# Mutations in a minibinder against a Profftella thioredoxin domain protein

The target was a thioredoxin domain protein from Profftella.

Target sequence: MTFLKLNKNNKNNLKLAILQKKWIIACLCARWCDNCRKYKINFFKLSQRYLKYYFVWIDIEDQYHIIGDFDINNFPTLLIQYGNKVLFFGEVESKISLTEFIFNNIYQKNKELNSNFLLEKENKFWQKNIELSFRLNKNYL

Starting minibinder sequence: MSEEGERINTLEDMLRVLIEEARKKGLSDEEIEKIIEYFIEYLKKMGIANLDKISENGMTRFSIRLILRKLVRKLKAAQ

All structures, and every gain, loss or lack of change described here, were computed rather than measured.

## Trial 1: G5F + S63L

G5F + S63L ranked far lower than the starting design. Binder S63, in helix 4, had formed a hydrogen bond with target E61, while loop residue G5 had only grazed target Y64. The variant could not be placed reliably on the target. Leucine cannot supply the serine's hydrogen bond, and both mutations added bulk, so either may have been responsible.

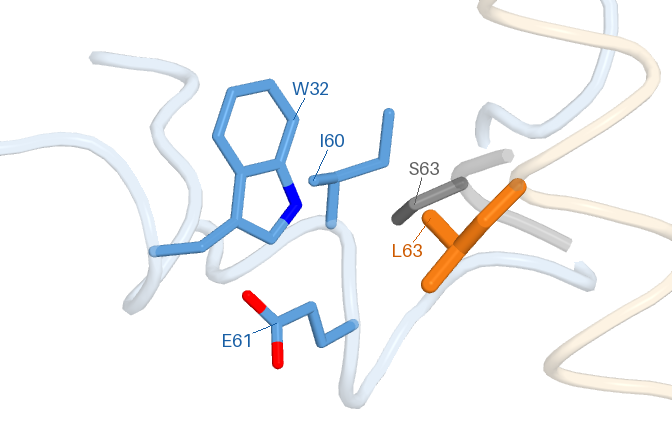
S63L near target W32, I60 and E61, with the old side chain gray, the new one orange and target residues blue. The close-ups each come from a single predicted structure, whose polar contacts are dashed; the text follows the consensus of the predictions, so the two can differ.

## Trial 2: E4K

E4K left predicted binding about the same and was not kept. The binder's loop glutamate had rested against target Y64, whereas lysine made only marginal contact. Tolerance of this charge reversal suggested that the position contributed little.

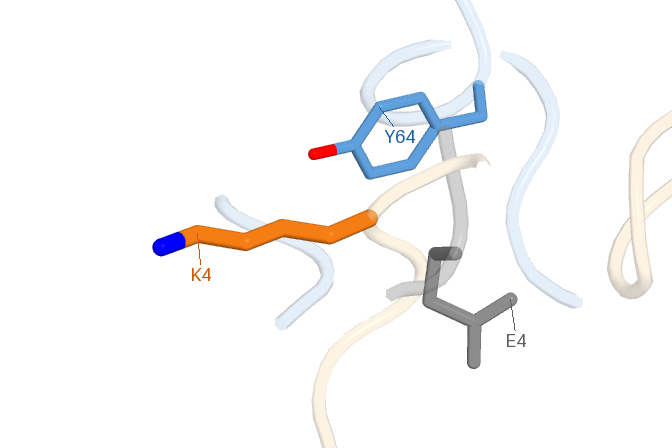
E4K beside target Y64.

## Trial 3: I48R + M59Q

I48R + M59Q was predicted to impair binding severely. Both binder loop residues had packed against target W32, and no dependable binding arrangement emerged once they were replaced. Charged or polar groups may have been poor substitutes for hydrocarbon and sulfur around the indole ring, although the two effects were not separated.

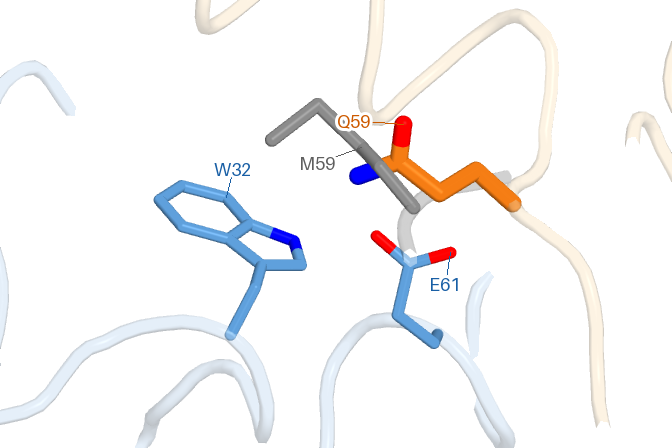
M59Q with target W32 and E61.

## Trial 4: E4K + K45Q

E4K + K45Q ranked level with the starting design and was set aside. Binder K4 lay against target Y64, as the glutamate had. In helix 2, binder Q45 preserved the hydrogen bond to target N35. That bond came from the binder's backbone, which probably explained why it survived a change of side chain.

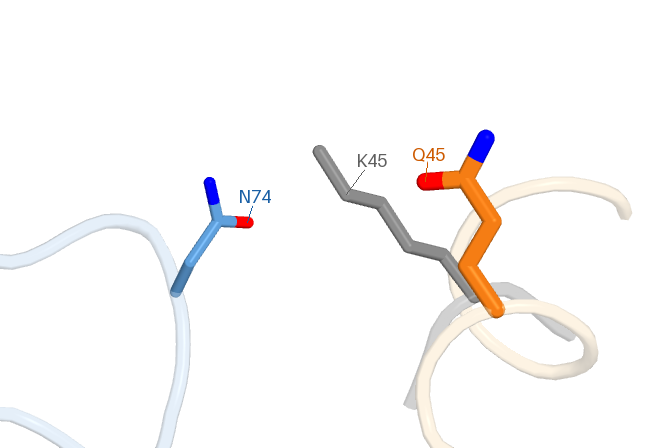
K45Q near target N74.

## Trial 5: I48T + S63T

I48T + S63T was expected neither to help nor to hurt, and was not adopted. Binder T63 retained a hydroxyl and the hydrogen bond to target E61, while adding packing against target W32 and E61. Binder T48 only brushed W32, and binder Y42 lost its packing on that ring. Gains and losses may have cancelled.

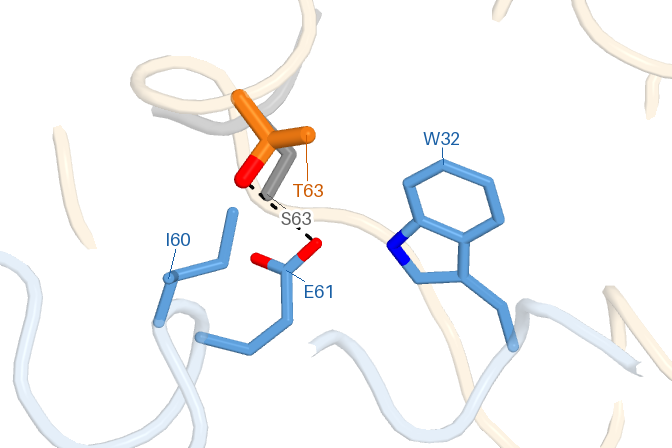
S63T among target W32, I60 and E61.

## Trial 6: S63H + R69S

With S63H + R69S, the design ranked much lower. Binder R69 had made only glancing contact with target G68, D69 and F70, whereas binder S63 had bonded to target E61. The variant's placement was uncertain. Alongside the leucine and threonine results, this suggested that position 63 suited a small hydroxyl side chain, though none of those mutations was tested alone.

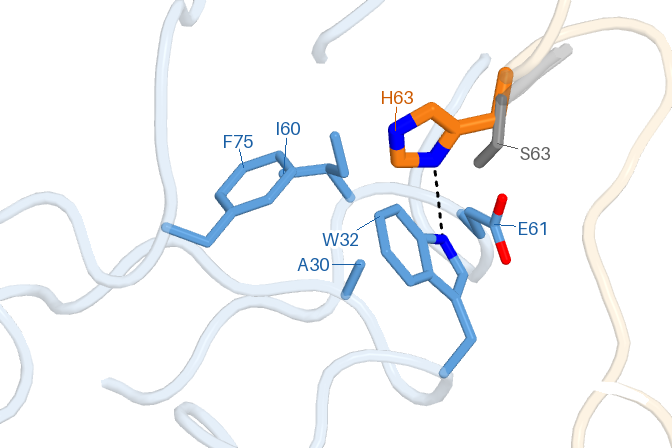
S63H with target A30, W32, I60, E61 and F75.

## Trial 7: L66A

L66A made no appreciable difference to predicted binding and was not retained. The binder's helix 4 leucine had scarcely reached target I72, and alanine made no consistent contact. Binder F62 also lost its packing against target I67. Neither interaction appeared essential.

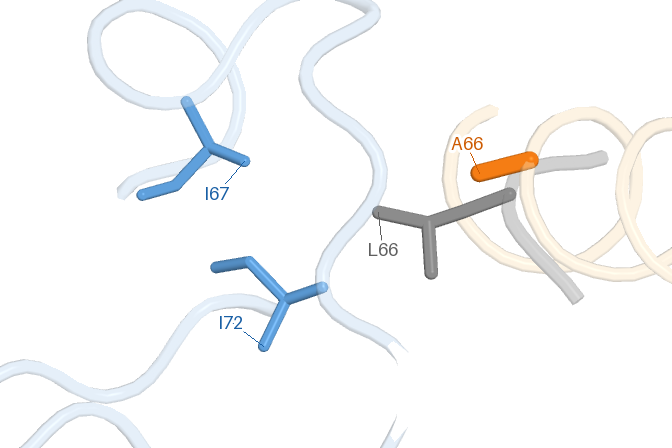
L66A near target I67 and I72.

## Trial 8: G47Q + F62L

G47Q + F62L was expected to hurt binding. Binder F62, in helix 4, had lain across target Y64, I67, G68 and L141, and binder loop residue G47 had skimmed target D34 and N35. No reliable complex was obtained. Leucine may have covered the largely nonpolar patch less well than an aromatic ring, but losing the glycine could also have explained the result.

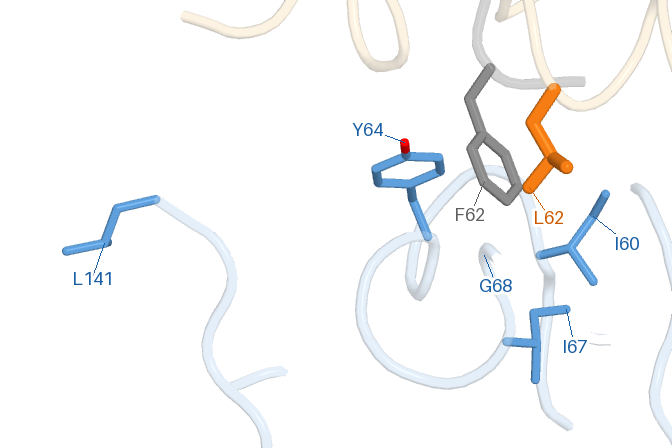
F62L with target I60, Y64, I67, G68 and L141.

## Trial 9: Y42F + K70R

The ranking was essentially unchanged by Y42F + K70R, so the starting design remained the current lead. Binder F42 still packed against target W32, suggesting that the tyrosine hydroxyl was dispensable here. Binder R70 kept the lysine's contact with target N73 and added a hydrogen bond to it, while binder R69 bonded to the backbone of target D69. These additions brought no net advantage.

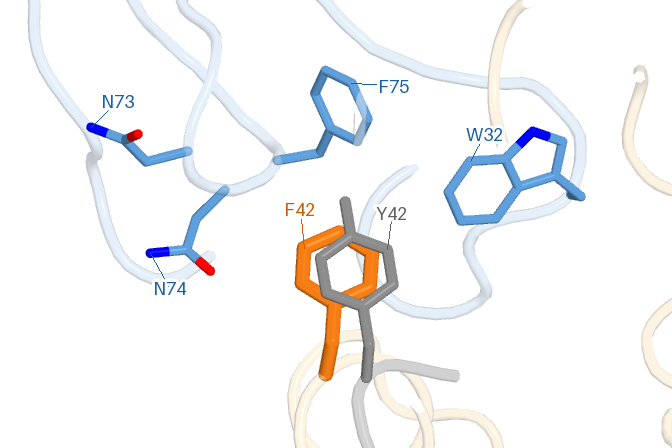
Y42F beside target W32, N73, N74 and F75.

## Trial 10: T60S + K70Y

T60S + K70Y ranked higher and became the current lead. Binder loop residue S60 kept both backbone and side-chain hydrogen bonds to target E61, although the threonine's packing was lost. In helix 4, binder Y70 rested on target N73 as lysine had, and binder S63 gained a hydrogen bond to target W32. A rigid ring may have offered N73 a better packing surface, or the smaller serine may have let neighboring residues settle.

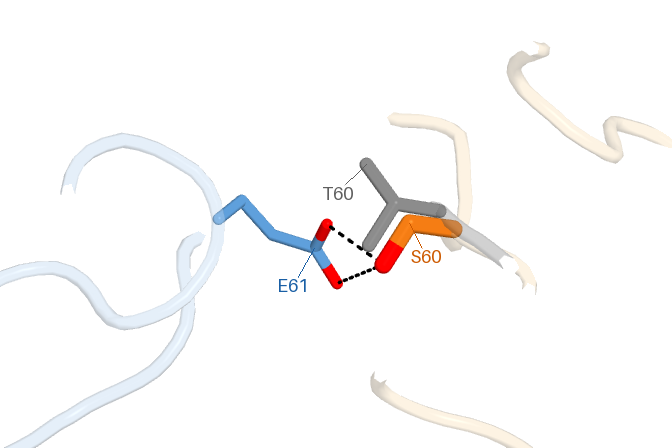
T60S next to target E61.

## Trial 11: I48V + Y70K

I48V + Y70K ranked lower than the current lead. Binder V48 packed against target W32, which isoleucine had only grazed in the current lead, and the restored K70 still met target N73. However, hydrogen bonds from binder M46 to target N35 and from binder S63 to target W32 disappeared. The result was consistent with a benefit from tyrosine, although the valine confounded the comparison.

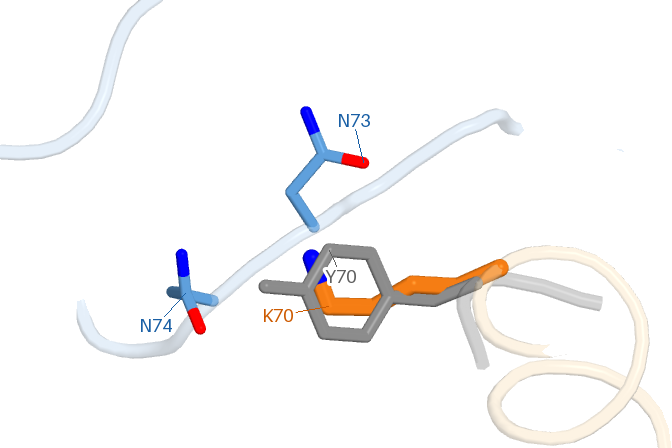
Y70K beside target N73 and N74.

## Trial 12: G47D

G47D alone was predicted to impair binding greatly. The binder's glycine had sat at the edge of contact with target D34 and N35, and the mutant had no trustworthy bound position. Aspartate may have been repelled by D34. More generally, this loop may have needed glycine's small size or backbone freedom, which would also fit the earlier glutamine variant.

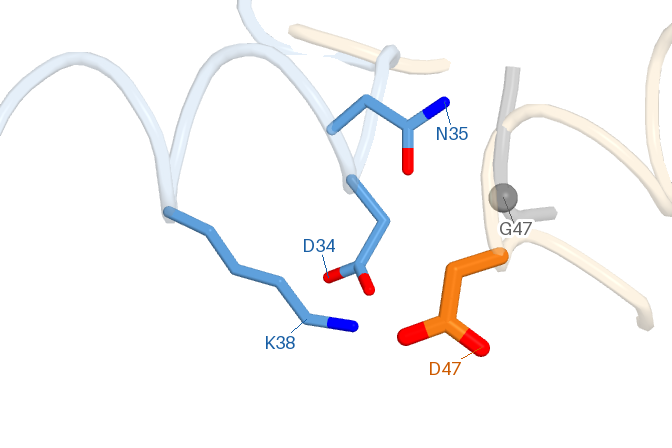
G47D laid onto the current lead's pose, near target D34, N35 and K38.

## Trial 13: G5N + M46Q

G5N + M46Q was predicted to improve binding, and both mutations were carried forward. Binder M46, in helix 2, had packed against target W32, C33 and F75. Glutamine kept the W32 contact and the backbone bonds to target D34 and N35, and added hydrogen bonds to target N74 and the F75 backbone. Its amide apparently satisfied polar groups that methionine, of similar length, could not. Binder N5 also gained packing against target Y64, so the credit could not be assigned to one mutation.

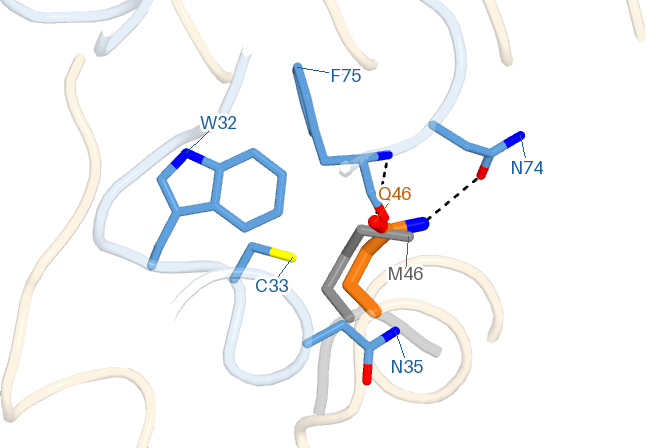
M46Q among target W32, C33, N35, N74 and F75.

## Trial 14: K45R + R69Y

K45R + R69Y was expected to hurt relative to the new lead. Binder R45 retained the backbone hydrogen bond to target N35. Binder R69, in helix 4, had by now formed hydrogen bonds to the backbone of target D69 and F70, whereas tyrosine found no stable contact. Arginine is well suited to reaching backbone carbonyls, so its removal seemed the likelier cause.

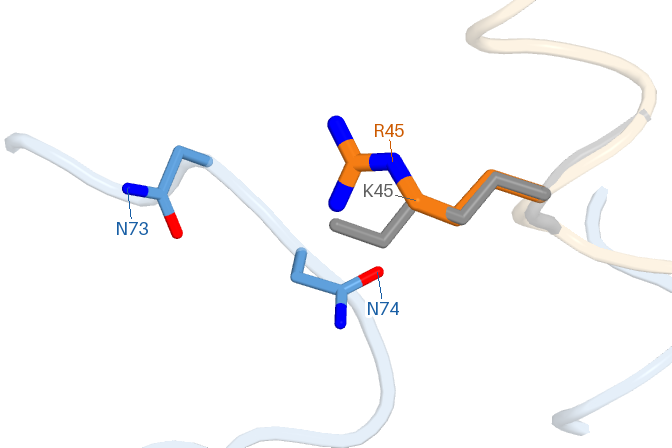
K45R near target N73 and N74.

## Trial 15: Q46K + I48R

Q46K + I48R ranked far below the current lead. Binder K46 still contacted target W32 and N74 but lacked glutamine's hydrogen bonds to target D34, N35 and F75. Binder R48 gave up isoleucine's packing on W32. Lysine cannot both donate and accept hydrogen bonds as an amide does, which may have mattered, but I48R had also featured in an earlier steep decline.

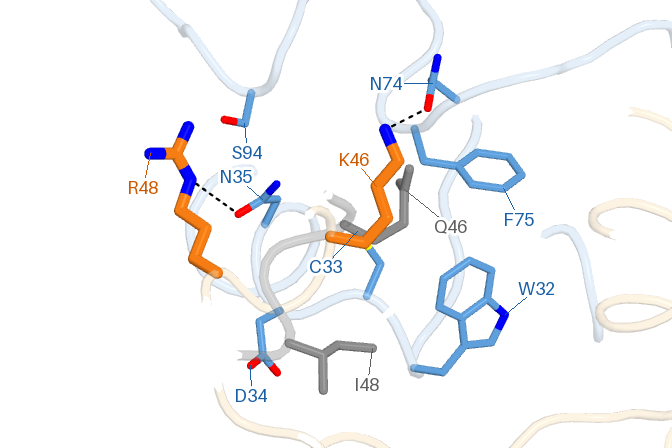
Q46K + I48R with target W32, C33, D34, N35, N74, F75 and S94.

## Trial 16: R7E + Q46S

Predicted binding was impaired by R7E + Q46S. Binder R7 had formed a salt bridge with target E61 despite lying near the like-charged target R31, and glutamate engaged neither. Binder S46 preserved the backbone pairing with target D34 and N35 but appeared too short to reach target W32, N74 and F75. Either loss could have contributed.

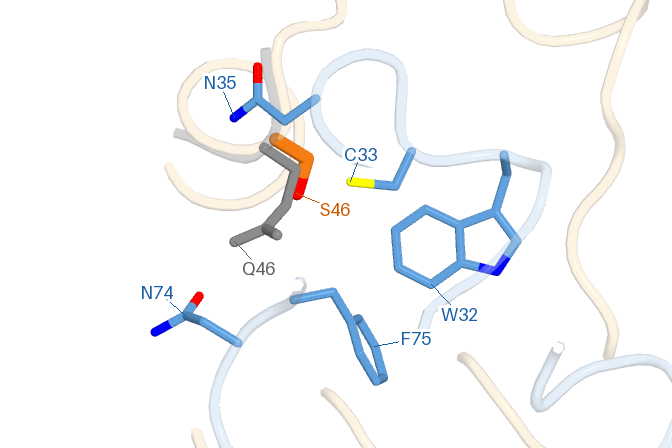
Q46S with target W32, C33, N35, N74 and F75.

## Trial 17: L15K

L15K was expected to help binding and was incorporated into the current lead. Neither leucine nor lysine at this binder helix 1 position touched the target consistently. Elsewhere, binder Q46 gained packing against target C33, and binder N57 against target W32. The effect was presumably indirect, and the contacts did not reveal how it arose.

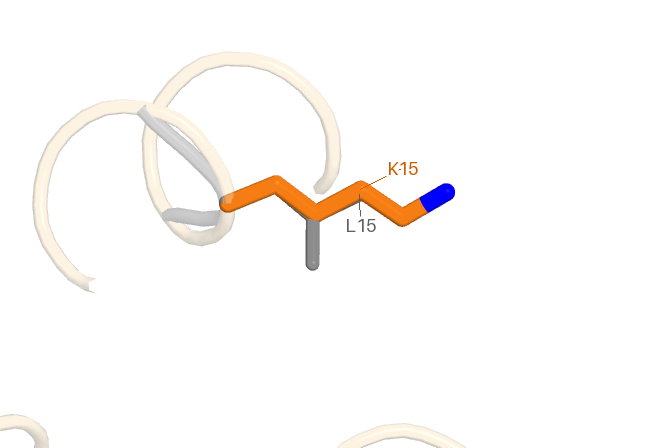
L15K, with no target residue close enough to be drawn.

## Trial 18: G47A + L66F

G47A + L66F ranked substantially lower. Binder F66 packed against target I72 and F75, which leucine had only brushed, while binder A47 stayed marginal to target D34 and N35. However, binder Q46 lost a backbone hydrogen bond to N35, and binder N57 and S60 lost packing on target W32 and E61, respectively. Even a methyl group may have strained the glycine loop, or the larger ring may have displaced nearby contacts.

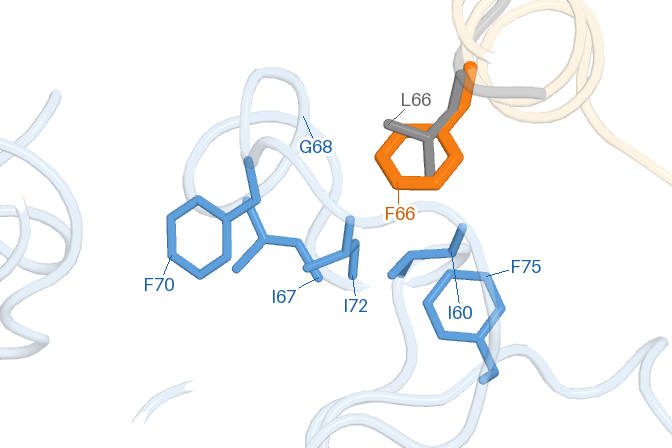
L66F among target I60, I67, G68, F70, I72 and F75.

## Trial 19: Y42D + Q46D

Y42D + Q46D was expected to hurt binding badly. Both binder helix 2 residues had packed against target W32, with Y42 bonding to the backbone of target N73 and Q46 to target D34, N35, N74 and F75. The variant could not be positioned with confidence. Two short carboxylates probably covered the indole poorly and would have been costly to bury.

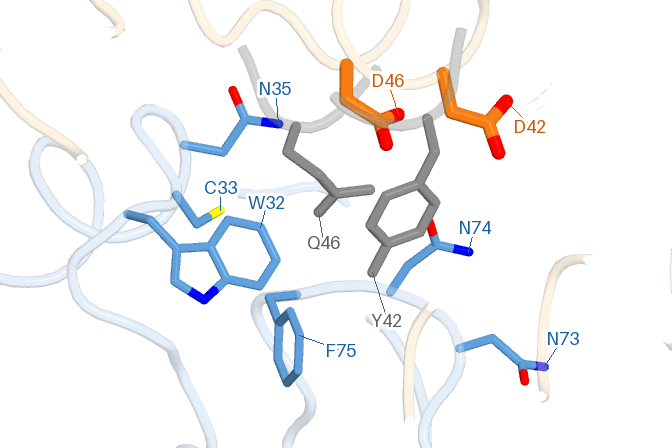
Y42D + Q46D laid onto the current lead's pose, with target W32, C33, N35, N73, N74 and F75.

## Final design: G5N + L15K + M46Q + T60S + K70Y

The best design came from trial 17. It ranked far higher than the starting design, and its interface was predicted with confidence.

Final sequence: MSEENERINTLEDMKRVLIEEARKKGLSDEEIEKIIEYFIEYLKKQGIANLDKISENGMSRFSIRLILRYLVRKLKAAQ

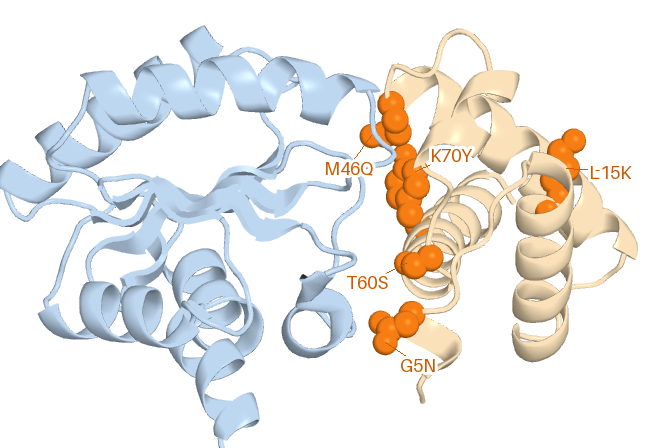
The final complex, with the target pale blue, the binder pale orange and side chains that differ from the start as orange spheres.

The predictions favored a binder that surrounded target W32 with uncharged, largely nonpolar side chains, including binder Y42, I48, M59 and I67. At binder position 46 they favored glutamine, which could pack against that ring while bonding to target N74 and F75 and pairing its backbone with target D34 and N35. Target E61 was best met by small hydroxyl residues at binder positions 60 and 63, supported by a salt bridge from binder R7.

Along helix 4, the preferred binder had an aromatic F62 on the patch around target Y64, R69 reaching the target backbone, Y70 against target N73 and R73 paired with target D71. Away from the interface, lysine was favored over leucine at binder position 15.

The predictions argued against replacing binder G47, putting bulky residues at position 63, or introducing charge at positions 42, 46 and 48. Apart from G47D, these cautions rested on paired mutations. Added contacts did not ensure a higher ranking, particularly when existing ones around target W32, N35 and E61 were lost.